Designing a minibinder against a fungal fumarylacetoacetase

The binder covers a surface made of target helices and neighbouring loops, where aromatic and aliphatic side chains lie among polar and charged ones. The target is fumarylacetoacetase from Fungi incertae sedis, possibly just one domain of it. All structures and effects on binding here come from computer prediction, not laboratory tests.

Target sequence: MKSFIEVPSDSHFPIQNLPFGIFSTEDVPTPRVGVAIGSQILDLPVIAPLFEEKVPELKNPLSVFSQSTLNTFMSLGRPVWQATRKFLQEILADHNPLLRDNIELRRQAFVPQKIAKMHLPASIGDYTDFYASKEHA

Starting binder, 85 residues: GKYSKKQEKQIREFLTLYGEFMVDMRKDPGEDITEEDYKLIEKKVDEFIKEDNEKLSKGKPPAIIFDENGKMYNNEEVLKLFDNQ

Predicted structure:
């Protein structure tokens, strides 16, 4: 199982192991859902339209993936988690042209991990901000 | 102090969901979460709540706190609970 995205042999993020996370960049500081592959992050809001027909279990993919935590996605349940990861593995495969050959979408959707800021992937609130605010109050 | 029964229920619901999510991310698509996985999740949640209650009883900052409106906040320690370290 190979991807059209280069995955070094020692990478923690092969196509079999697409972990969800929350990231932002200096250019787009709004935290959002992404998936790690090789040395890249796949920006899920950018590819959200691909989910609408292909993953009917996932309702409102743009809204779900635009959240600042995974809490909403997690709340949709395991069938949705499984269907989403299966679809992501399919569109990242080297033989699947859907994302591979969409040059403009690829340019927008893949972000180097080295320029990304990673955020806490799950929480009801930000404990660090709460604690800091309470100390200054 | 200790968490109230309502607070413990909220913590357990959140951590159980997060634990299921973390276990599922390590499964192949189509693989189910096993009874052994659920037992491990439950054990880790029980131990976490016990540890946090001990912190509260000693006046130490717990990993999960509640504000005056009942809103729940967590720290990075919560996110490591289900890691394979």
């Amino acid at each position: 199982m190979k991807s059209f995205i280069e995955v070094p042999s020692d990478s923690h993020f092969p196509i079999q192991n697409l972990p969800f996370g929350i990231f932002s960049t200096e250019d787009v500081p709004t935290p959002r859902v992404g998936v790690a592959i090789g040395s890249q992050i796949l920006d899920l809001p950018v590819i959200a339209p691909l989910f609408e027909e292909k993953v009917p279990e996932l309702k409102n993919p743009l809204s779900v993936f635009s959240q600042s935590t995974l809490n909403t996605f997690m709340s949709l349940g395991r069938p949705v988690w499984q269907a989403t990861r299966k679809f992501l593995q399919e569109i990242l495969a080297d033989h699947n042209p859907l994302l591979r050959d969409n040059i403009e979408l690829r340019r927008q959707a893949f972000v180097p991990q080295k320029i990304a800021k990673m955020h806490l992937p799950a929480s009801i609130g930000d404990y660090t901000d709460f604690y800091a605010s309470k100390e200054h109050a | 102090g200790k968490y109230s029964k309502k607070q413990e229920k909220q913590i357990r619901e959140f951590l159980t969901l997060y634990g299921e999510f973390m276990v599922d991310m390590r499964k192949d698509p189509g693989e189910d979460i096993t009874e052994e996985d659920y037992k491990l999740i439950e054990k880790k949640v029980d131990e976490f709540i016990k540890e946090d209650n001990e912190k509260l009883s000693k006046g130490k900052p717990p990993a999960i706190i509640f504000d005056e409106n009942g809103k729940m906040y967590n720290n990075e320690e919560v996110l490591k609970l289900f890691d394979n370290q």

Each step mutates the parent sequence, meaning the best binder so far, and is compared with it. Mutated residues always belong to the binder.

1. Do phenylalanine 14 to tyrosine and lysine 71 to valine do anything to binding? Phe14, in the first helix, rests on target Ala122 and Ser123; Lys71, in the second strand, touches target Ile124. Yes, they weaken predicted binding. Tyr14 hydrogen-bonds to the target's Ser123 backbone and Val71 meets target Gly125, but the binder shifts and loses hydrogen bonds to target Arg85 and Tyr127, which may outweigh the gain.

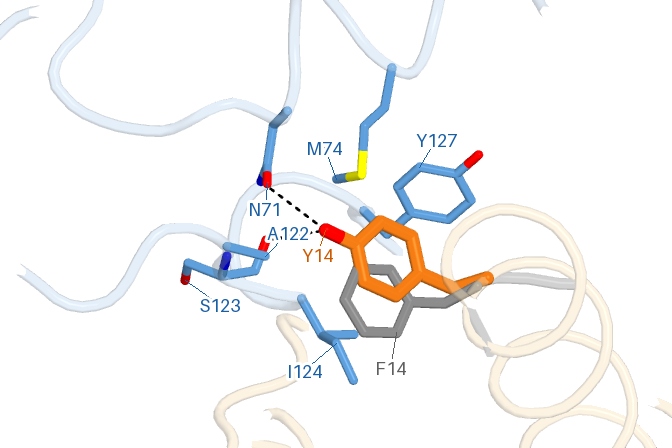
Phenylalanine 14 to tyrosine near target Ala122, Ser123 and Tyr127, with the old side chain gray, the new one orange and target residues blue. Each close-up shows one of several predicted models, with close polar atoms joined by dashes; the text follows the consensus of the predictions, so the two can differ.

2. What happens to affinity with glutamate 20 to methionine, methionine 25 to isoleucine and lysine 71 to glutamate? In the first helix, Glu20 lies against target Trp81 and Met25 against target Pro19 and Phe20; Lys71 touches target Ile124. Predicted affinity falls sharply. No reliable placement of the binder emerges, so contacts cannot show which mutation matters.

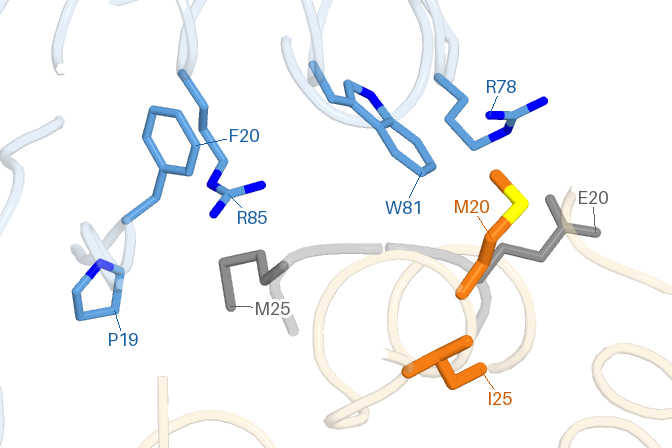
Methionine 25 to isoleucine and glutamate 20 to methionine, overlaid on the parent's pose near target Pro19, Phe20 and Trp81.

3. Are phenylalanine 14 to threonine, proline 29 to leucine and asparagine 75 to methionine bad news for binding? Phe14 covers target Ala122 and Ser123, while in the binder's loops Pro29 meets target Lys86 and Gln89 and Asn75 meets target Tyr127. Yes, predicted binding drops. The complex is too uncertain to read, though losing a large ring and a loop-stiffening proline could both cost something.

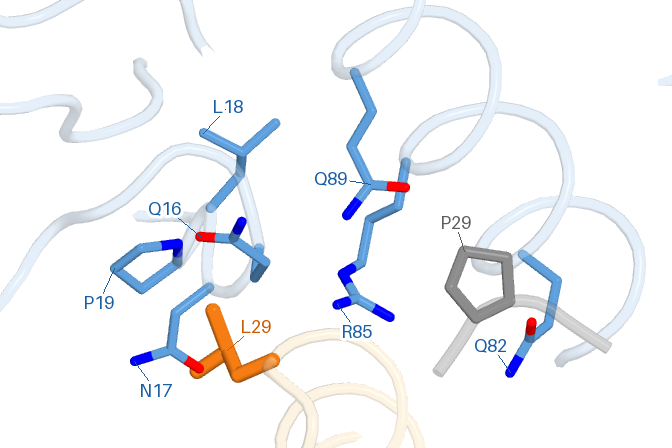
Proline 29 to leucine, overlaid on the parent's pose near target Gln16, Arg85 and Gln89.

4. Can a variant with aspartate 24 to phenylalanine and isoleucine 33 to aspartate out-bind the parent? Asp24, in the first helix, touches target Arg78 and Trp81 and hydrogen-bonds to target Gln82; loop residue Ile33 leans on that same arginine. Yes, it is predicted to, and it becomes the parent sequence. Phe24 spreads over target Trp81, Gln82 and Arg85, and Asp33 takes over a salt bridge to target Arg78 from binder Asp32. The pair plausibly matches chemistry better, putting a ring beside a ring and an acid beside a base.

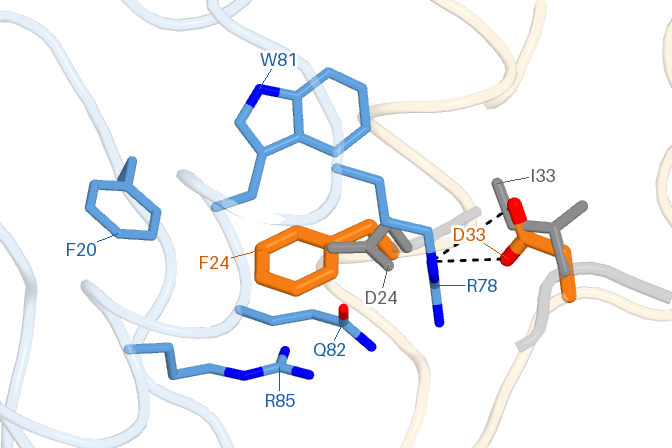
Aspartate 24 to phenylalanine and isoleucine 33 to aspartate beside target Arg78, Trp81, Gln82 and Arg85.

5. Do phenylalanine 14 to tyrosine and phenylalanine 66 to tyrosine reduce affinity? Phe14 now sits on target Ile124, and Phe66, in the first strand, only grazes target Phe130. Yes, computed affinity decreases. Tyr14 adds contact with target Tyr127, but Tyr66 finds no lasting partner, and binder Pro62 and Ile65 let go of the target. Either new hydroxyl could be responsible.

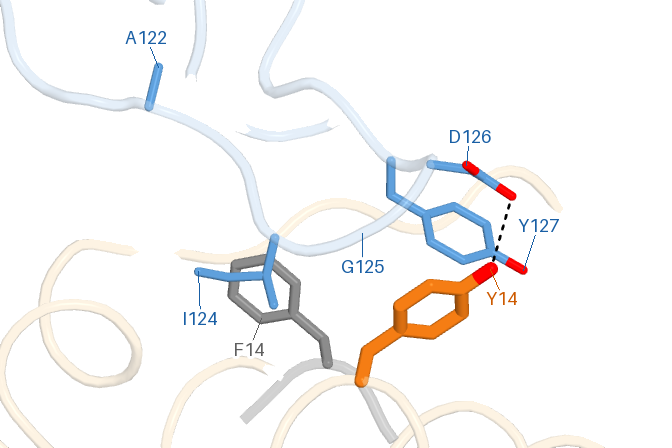
Phenylalanine 14 to tyrosine near target Ile124 and Tyr127.

6. Could leucine 17 to tyrosine and aspartate 32 to lysine boost binding? Leu17, in the first helix, nestles against target Met74 and Trp81; loop residue Asp32 brushes target Gln82. No, they are predicted to reduce it. Tyr17 keeps target Met74 but trades Trp81 for Tyr127, Phe130 and Tyr131 as the binder shifts, and Lys32 holds nothing. Tyrosine may fit the leucine's space poorly.

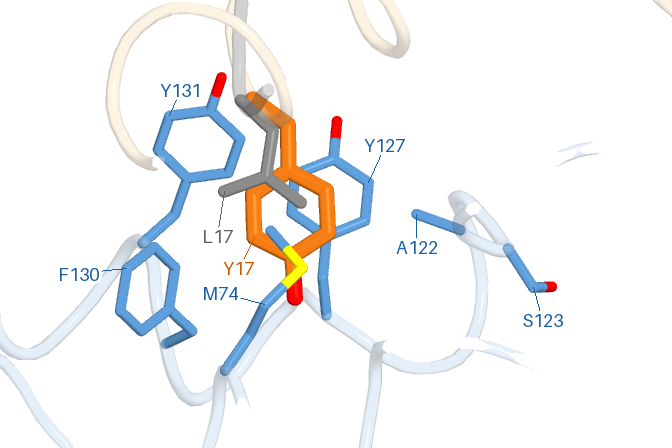
Leucine 17 to tyrosine near target Met74, Tyr127, Phe130 and Tyr131, with the parent overlaid on the variant's pose.

7. Do phenylalanine 24 to isoleucine, methionine 25 to tyrosine and isoleucine 65 to methionine affect binding? Phe24 covers target Trp81, Gln82 and Arg85, Met25 meets target Pro19 and Phe20, and strand residue Ile65 meets target Tyr127 and Phe130. Yes, they greatly weaken predicted binding, leaving no trustworthy pose. All the replacements are largely hydrophobic, so shape may matter as well as greasiness.

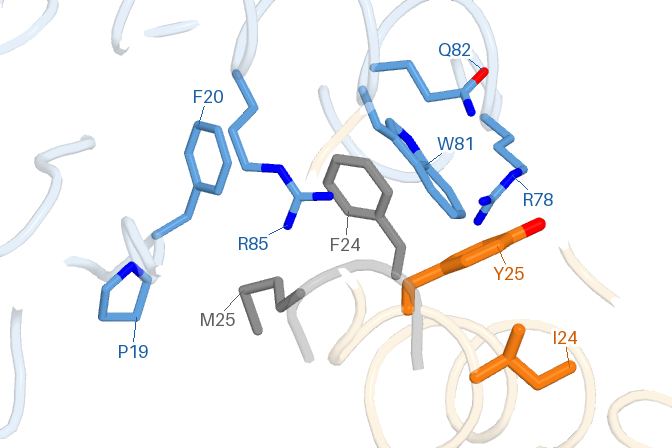
Methionine 25 to tyrosine and phenylalanine 24 to isoleucine, overlaid on the parent's pose near target Pro19, Phe20 and Trp81.

8. What happens to affinity with lysine 27 to tyrosine and lysine 71 to leucine? The loop backbone at Lys27 hydrogen-bonds to target Arg85, and Lys71 skims target Ile124. Modelled affinity falls steeply, and the binder's placement becomes uncertain. Neither lysine's side chain had a strong hold, so the contacts leave this unexplained.

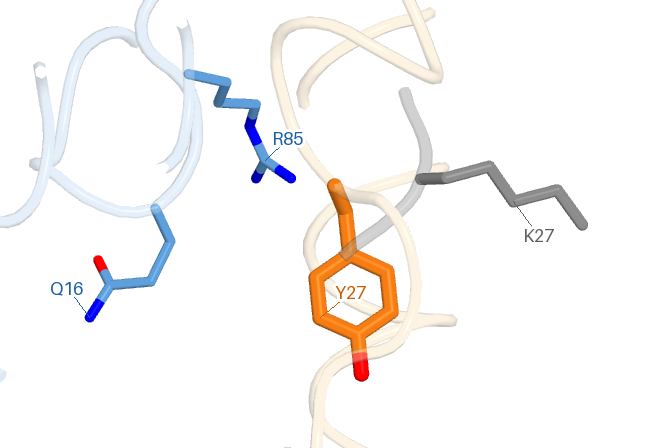
Lysine 27 to tyrosine near target Gln16 and Arg85.

9. Are glutamate 20 to lysine and arginine 26 to lysine bad news for binding? Glu20 lies against target Trp81, while Arg26, also in the first helix, has no regular partner. No, the prediction is good news, and this variant becomes the parent sequence. Lys20 stays on the tryptophan, whose ring may prefer a positive neighbour; Lys26 remains free. Binder Phe14, Tyr18 and Lys71 gain target Tyr127, Pro121 and Gly125 respectively, while binder Pro62 and Ile65 disengage. Neither mutation can be credited alone.

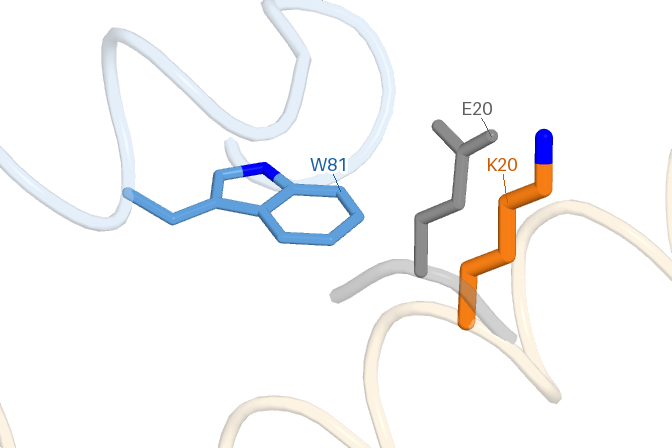
Glutamate 20 to lysine beside target Trp81.

10. Can a variant with glutamate 13 to tyrosine and lysine 71 to methionine out-bind the parent? Glu13, in the first helix, touches target Tyr131 and sits near the like charge of target Asp129; Lys71 rests on target Gly125. No, it falls far short in the prediction. The binder shifts, Tyr13 hardly reaches target Tyr127, and Met71 moves to target Ile124. Removing an apparent repulsion does not pay here, perhaps because the fit changes too.

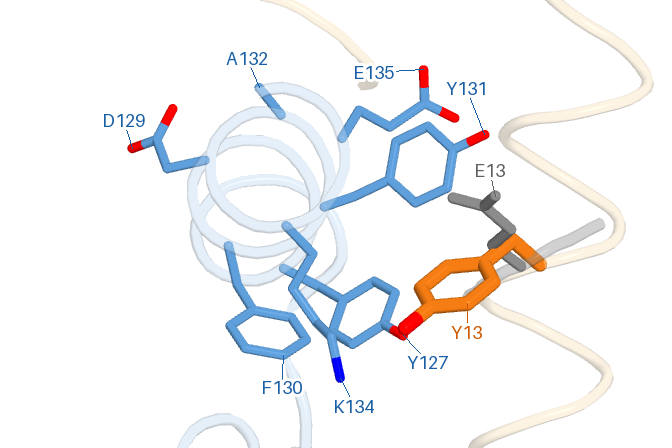
Glutamate 13 to tyrosine near target Tyr127, Asp129 and Tyr131.

11. Do phenylalanine 14 to tyrosine and methionine 25 to alanine reduce affinity? Phe14 spans target Ala122 to Ile124 and Tyr127; Met25 covers target Pro19 and Phe20. Yes, predicted affinity decreases greatly. Tyr14 hydrogen-bonds to target Asn71 and the Ser123 backbone, but Ala25 is too short to keep methionine's partners, and the shifted binder loses packing on target Trp81 and Arg78. The new hydrogen bonds apparently cannot replace that packing.

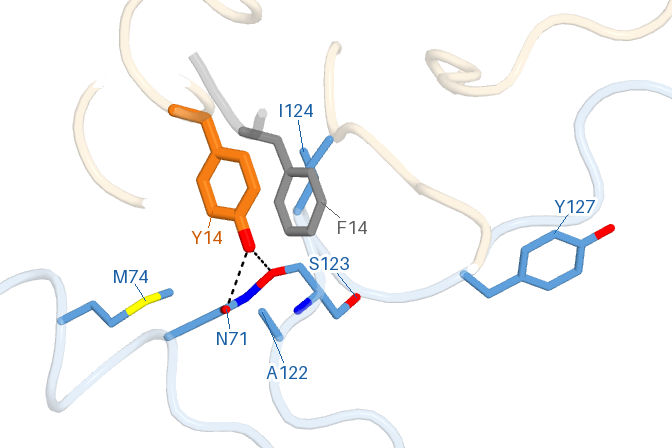
Phenylalanine 14 to tyrosine near target Asn71, Ser123 and Ile124.

12. Could phenylalanine 14 to methionine and leucine 17 to glutamate boost binding? Phe14 lies along target Ala122 to Ile124 and Tyr127, and Leu17 against target Met74 and Trp81. No, predicted binding is much reduced. In a shifted pose, Met14 retains only target Ile124 and Glu17 scarcely reaches target Trp81. Losing the ring and putting a charge on a hydrophobic patch probably both hurt.

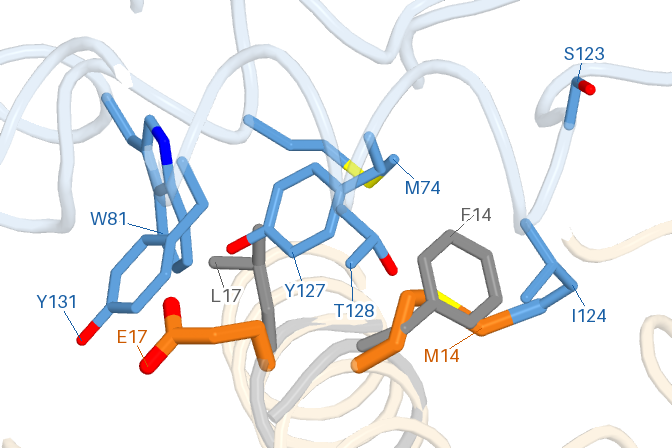
Phenylalanine 14 to methionine and leucine 17 to glutamate near target Met74, Trp81 and Ile124.

13. Do methionine 72 to phenylalanine and glutamate 76 to leucine change binding? Strand residue Met72 touches target Ile124 and pairs backbone to backbone with target Gly125; Glu76, in the third helix, touches target Leu120. Yes, they are predicted to weaken it greatly. Leu76 keeps its partner and Phe72 contacts target Ser123 and Ile124, but the backbone hydrogen bond disappears. The bulkier ring may hold the two chains apart.

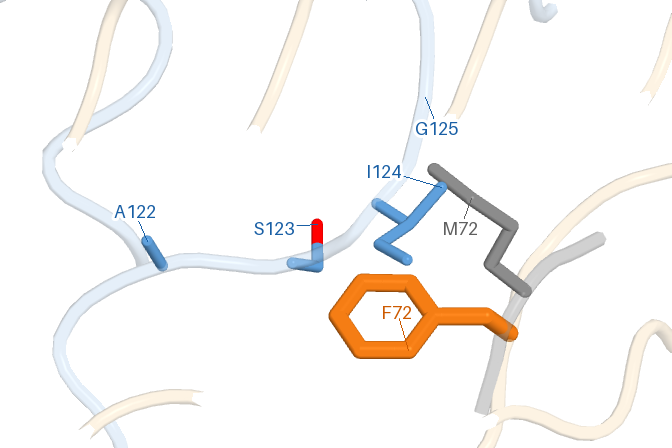
Methionine 72 to phenylalanine near target Ser123, Ile124 and Gly125, with the parent overlaid on the variant's pose.

14. What happens to affinity with glutamine 10 to glutamate, aspartate 52 to glutamate and lysine 60 to glutamate? Gln10, in the first helix, grazes target Tyr127; Asp52, in the second helix, and loop residue Lys60 have no steady partners. Computed affinity falls a long way. None of the new glutamates engages the target, yet the binder shifts: its Pro62 and Ile65 regain contact while its Phe14, Tyr18 and Pro29 each lose some. The effect may be indirect, through the binder's own shape or charge.

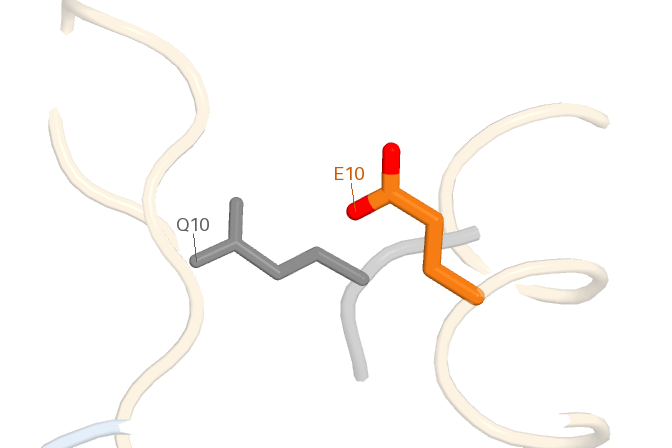
Glutamine 10 to glutamate, with no target residue close enough to draw.

15. Are glutamate 13 to threonine and lysine 27 to alanine bad news for binding? Glu13 sits by target Asp129 and Tyr131, and the Lys27 backbone bonds to target Arg85. Yes, the prediction is very bad news, with no dependable pose. Alanine could make the same backbone bond, so the old contacts offer little explanation.

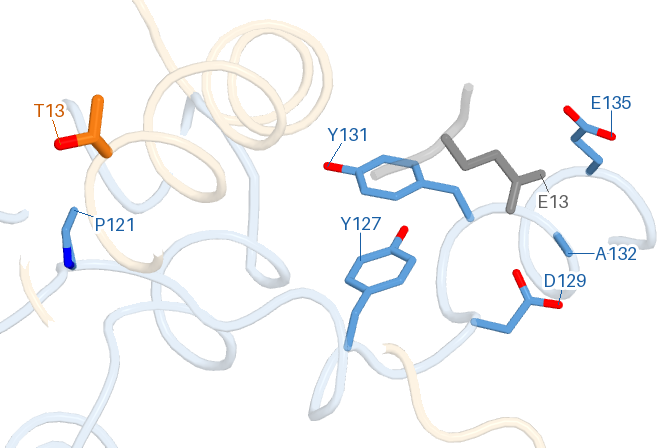
Glutamate 13 to threonine, overlaid on the parent's pose near target Tyr127, Asp129 and Tyr131.

16. Can a variant with phenylalanine 24 to aspartate and aspartate 33 to isoleucine out-bind the parent? Phe24 covers target Trp81, Gln82 and Arg85, and Asp33 forms a salt bridge with target Arg78. No, this reversal of step 4 is predicted to fall far short. Ile33 merely touches target Arg78, while Asp24 takes up the salt bridge and hydrogen-bonds to target Gln82. Since a salt bridge exists either way, the lost ring is a plausible cause, though the mutations again come as a pair.

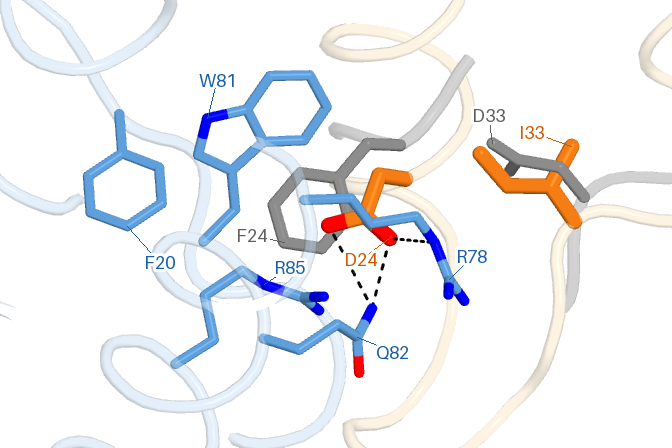
Phenylalanine 24 to aspartate and aspartate 33 to isoleucine beside target Arg78, Trp81 and Gln82.

17. Do phenylalanine 21 to tryptophan and phenylalanine 24 to arginine reduce affinity? Phe21, in the first helix, sits among target Phe20, Leu70, Phe73, Met74 and Trp81, with Phe24 nearby on target Trp81, Gln82 and Arg85. Yes, modelled affinity decreases sharply, and no convincing complex forms. Tryptophan may overfill the pocket, and arginine would bring positive charge near target Arg78 and Arg85.

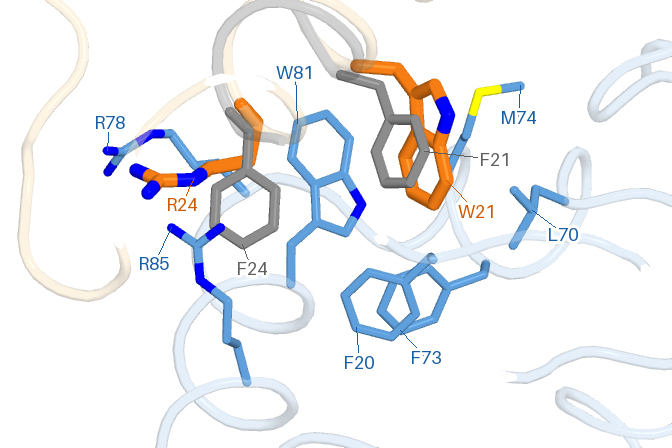
Phenylalanine 21 to tryptophan and phenylalanine 24 to arginine, overlaid on the parent's pose near target Phe73, Met74, Trp81 and Arg85.

18. Could glutamine 10 to glutamate, tyrosine 38 to aspartate and phenylalanine 66 to glutamine boost binding? Gln10 grazes target Tyr127, Tyr38 in the second helix brushes target Arg78, and Phe66 has no lasting partner. Yes, they are predicted to boost it, and all three are kept. Glu10 meets target Thr128, while Asp38 and Gln66 stay clear. Binder Ile11 gains target Ile124, and binder Lys27 and Asn74 add hydrogen bonds to target Asn17 and Ala122. Glu10 also appeared in the losing step 14, so its effect depends on its company or the other mutations drive this gain.

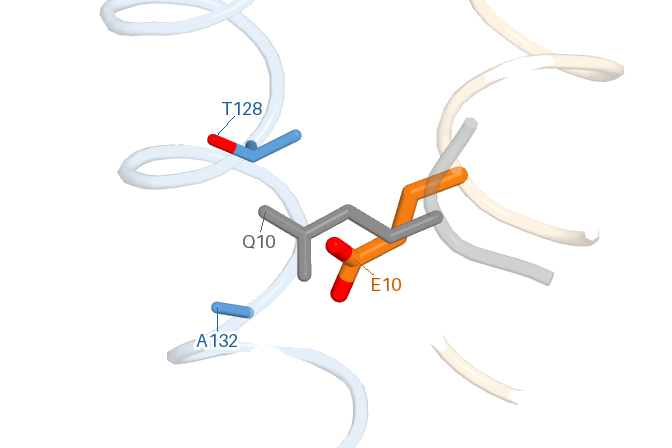
Glutamine 10 to glutamate near target Thr128 and Ala132.

The best design combines steps 4, 9 and 18. It is predicted to bind far better than the starting binder, with a confidently modelled interface.

Final binder: GKYSKKQEKEIREFLTLYGKFMVFMKKDPGEDDTEEDDKLIEKKVDEFIKEDNEKLSKGKPPAIIQDENGKMYNNEEVLKLFDNQ

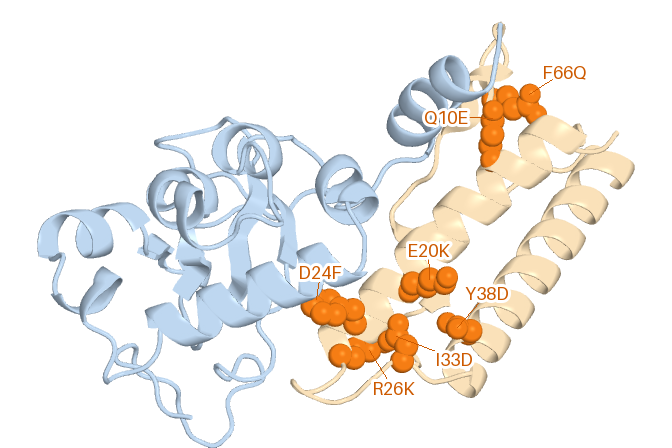
The final complex, with the target pale blue, the binder pale orange and side chains that differ from the start as orange spheres.

What does this target want? No mutation is tested alone, so the preferences are inferences. The predictions favor a closely fitted hydrophobic face on the binder's first helix: Phe21 among target Phe20, Phe73, Met74 and Trp81, Leu17 and Tyr18 on target Met74, Met25 on target Pro19 and Phe20, and Phe14 along target Ala122 to Tyr127. Around target Trp81 they favor a phenylalanine ring at binder position 24 and lysine at 20, with an acid at 33 facing target Arg78. They also favor keeping binder Met72, whose backbone pairs with target Gly125.

The predictions disfavor resizing those hydrophobic side chains or replacing them with charged ones, and every variant with a hydroxyl at binder position 14 loses, even when it adds hydrogen bonds. Every variant replacing binder Glu13, Lys27 or Lys71 also loses, so modest contacts do not make a position free to change. At the binder's periphery, polar residues at 38 and 66 belong to the favored design, and its contacts through Pro62 and Ile65 appear dispensable.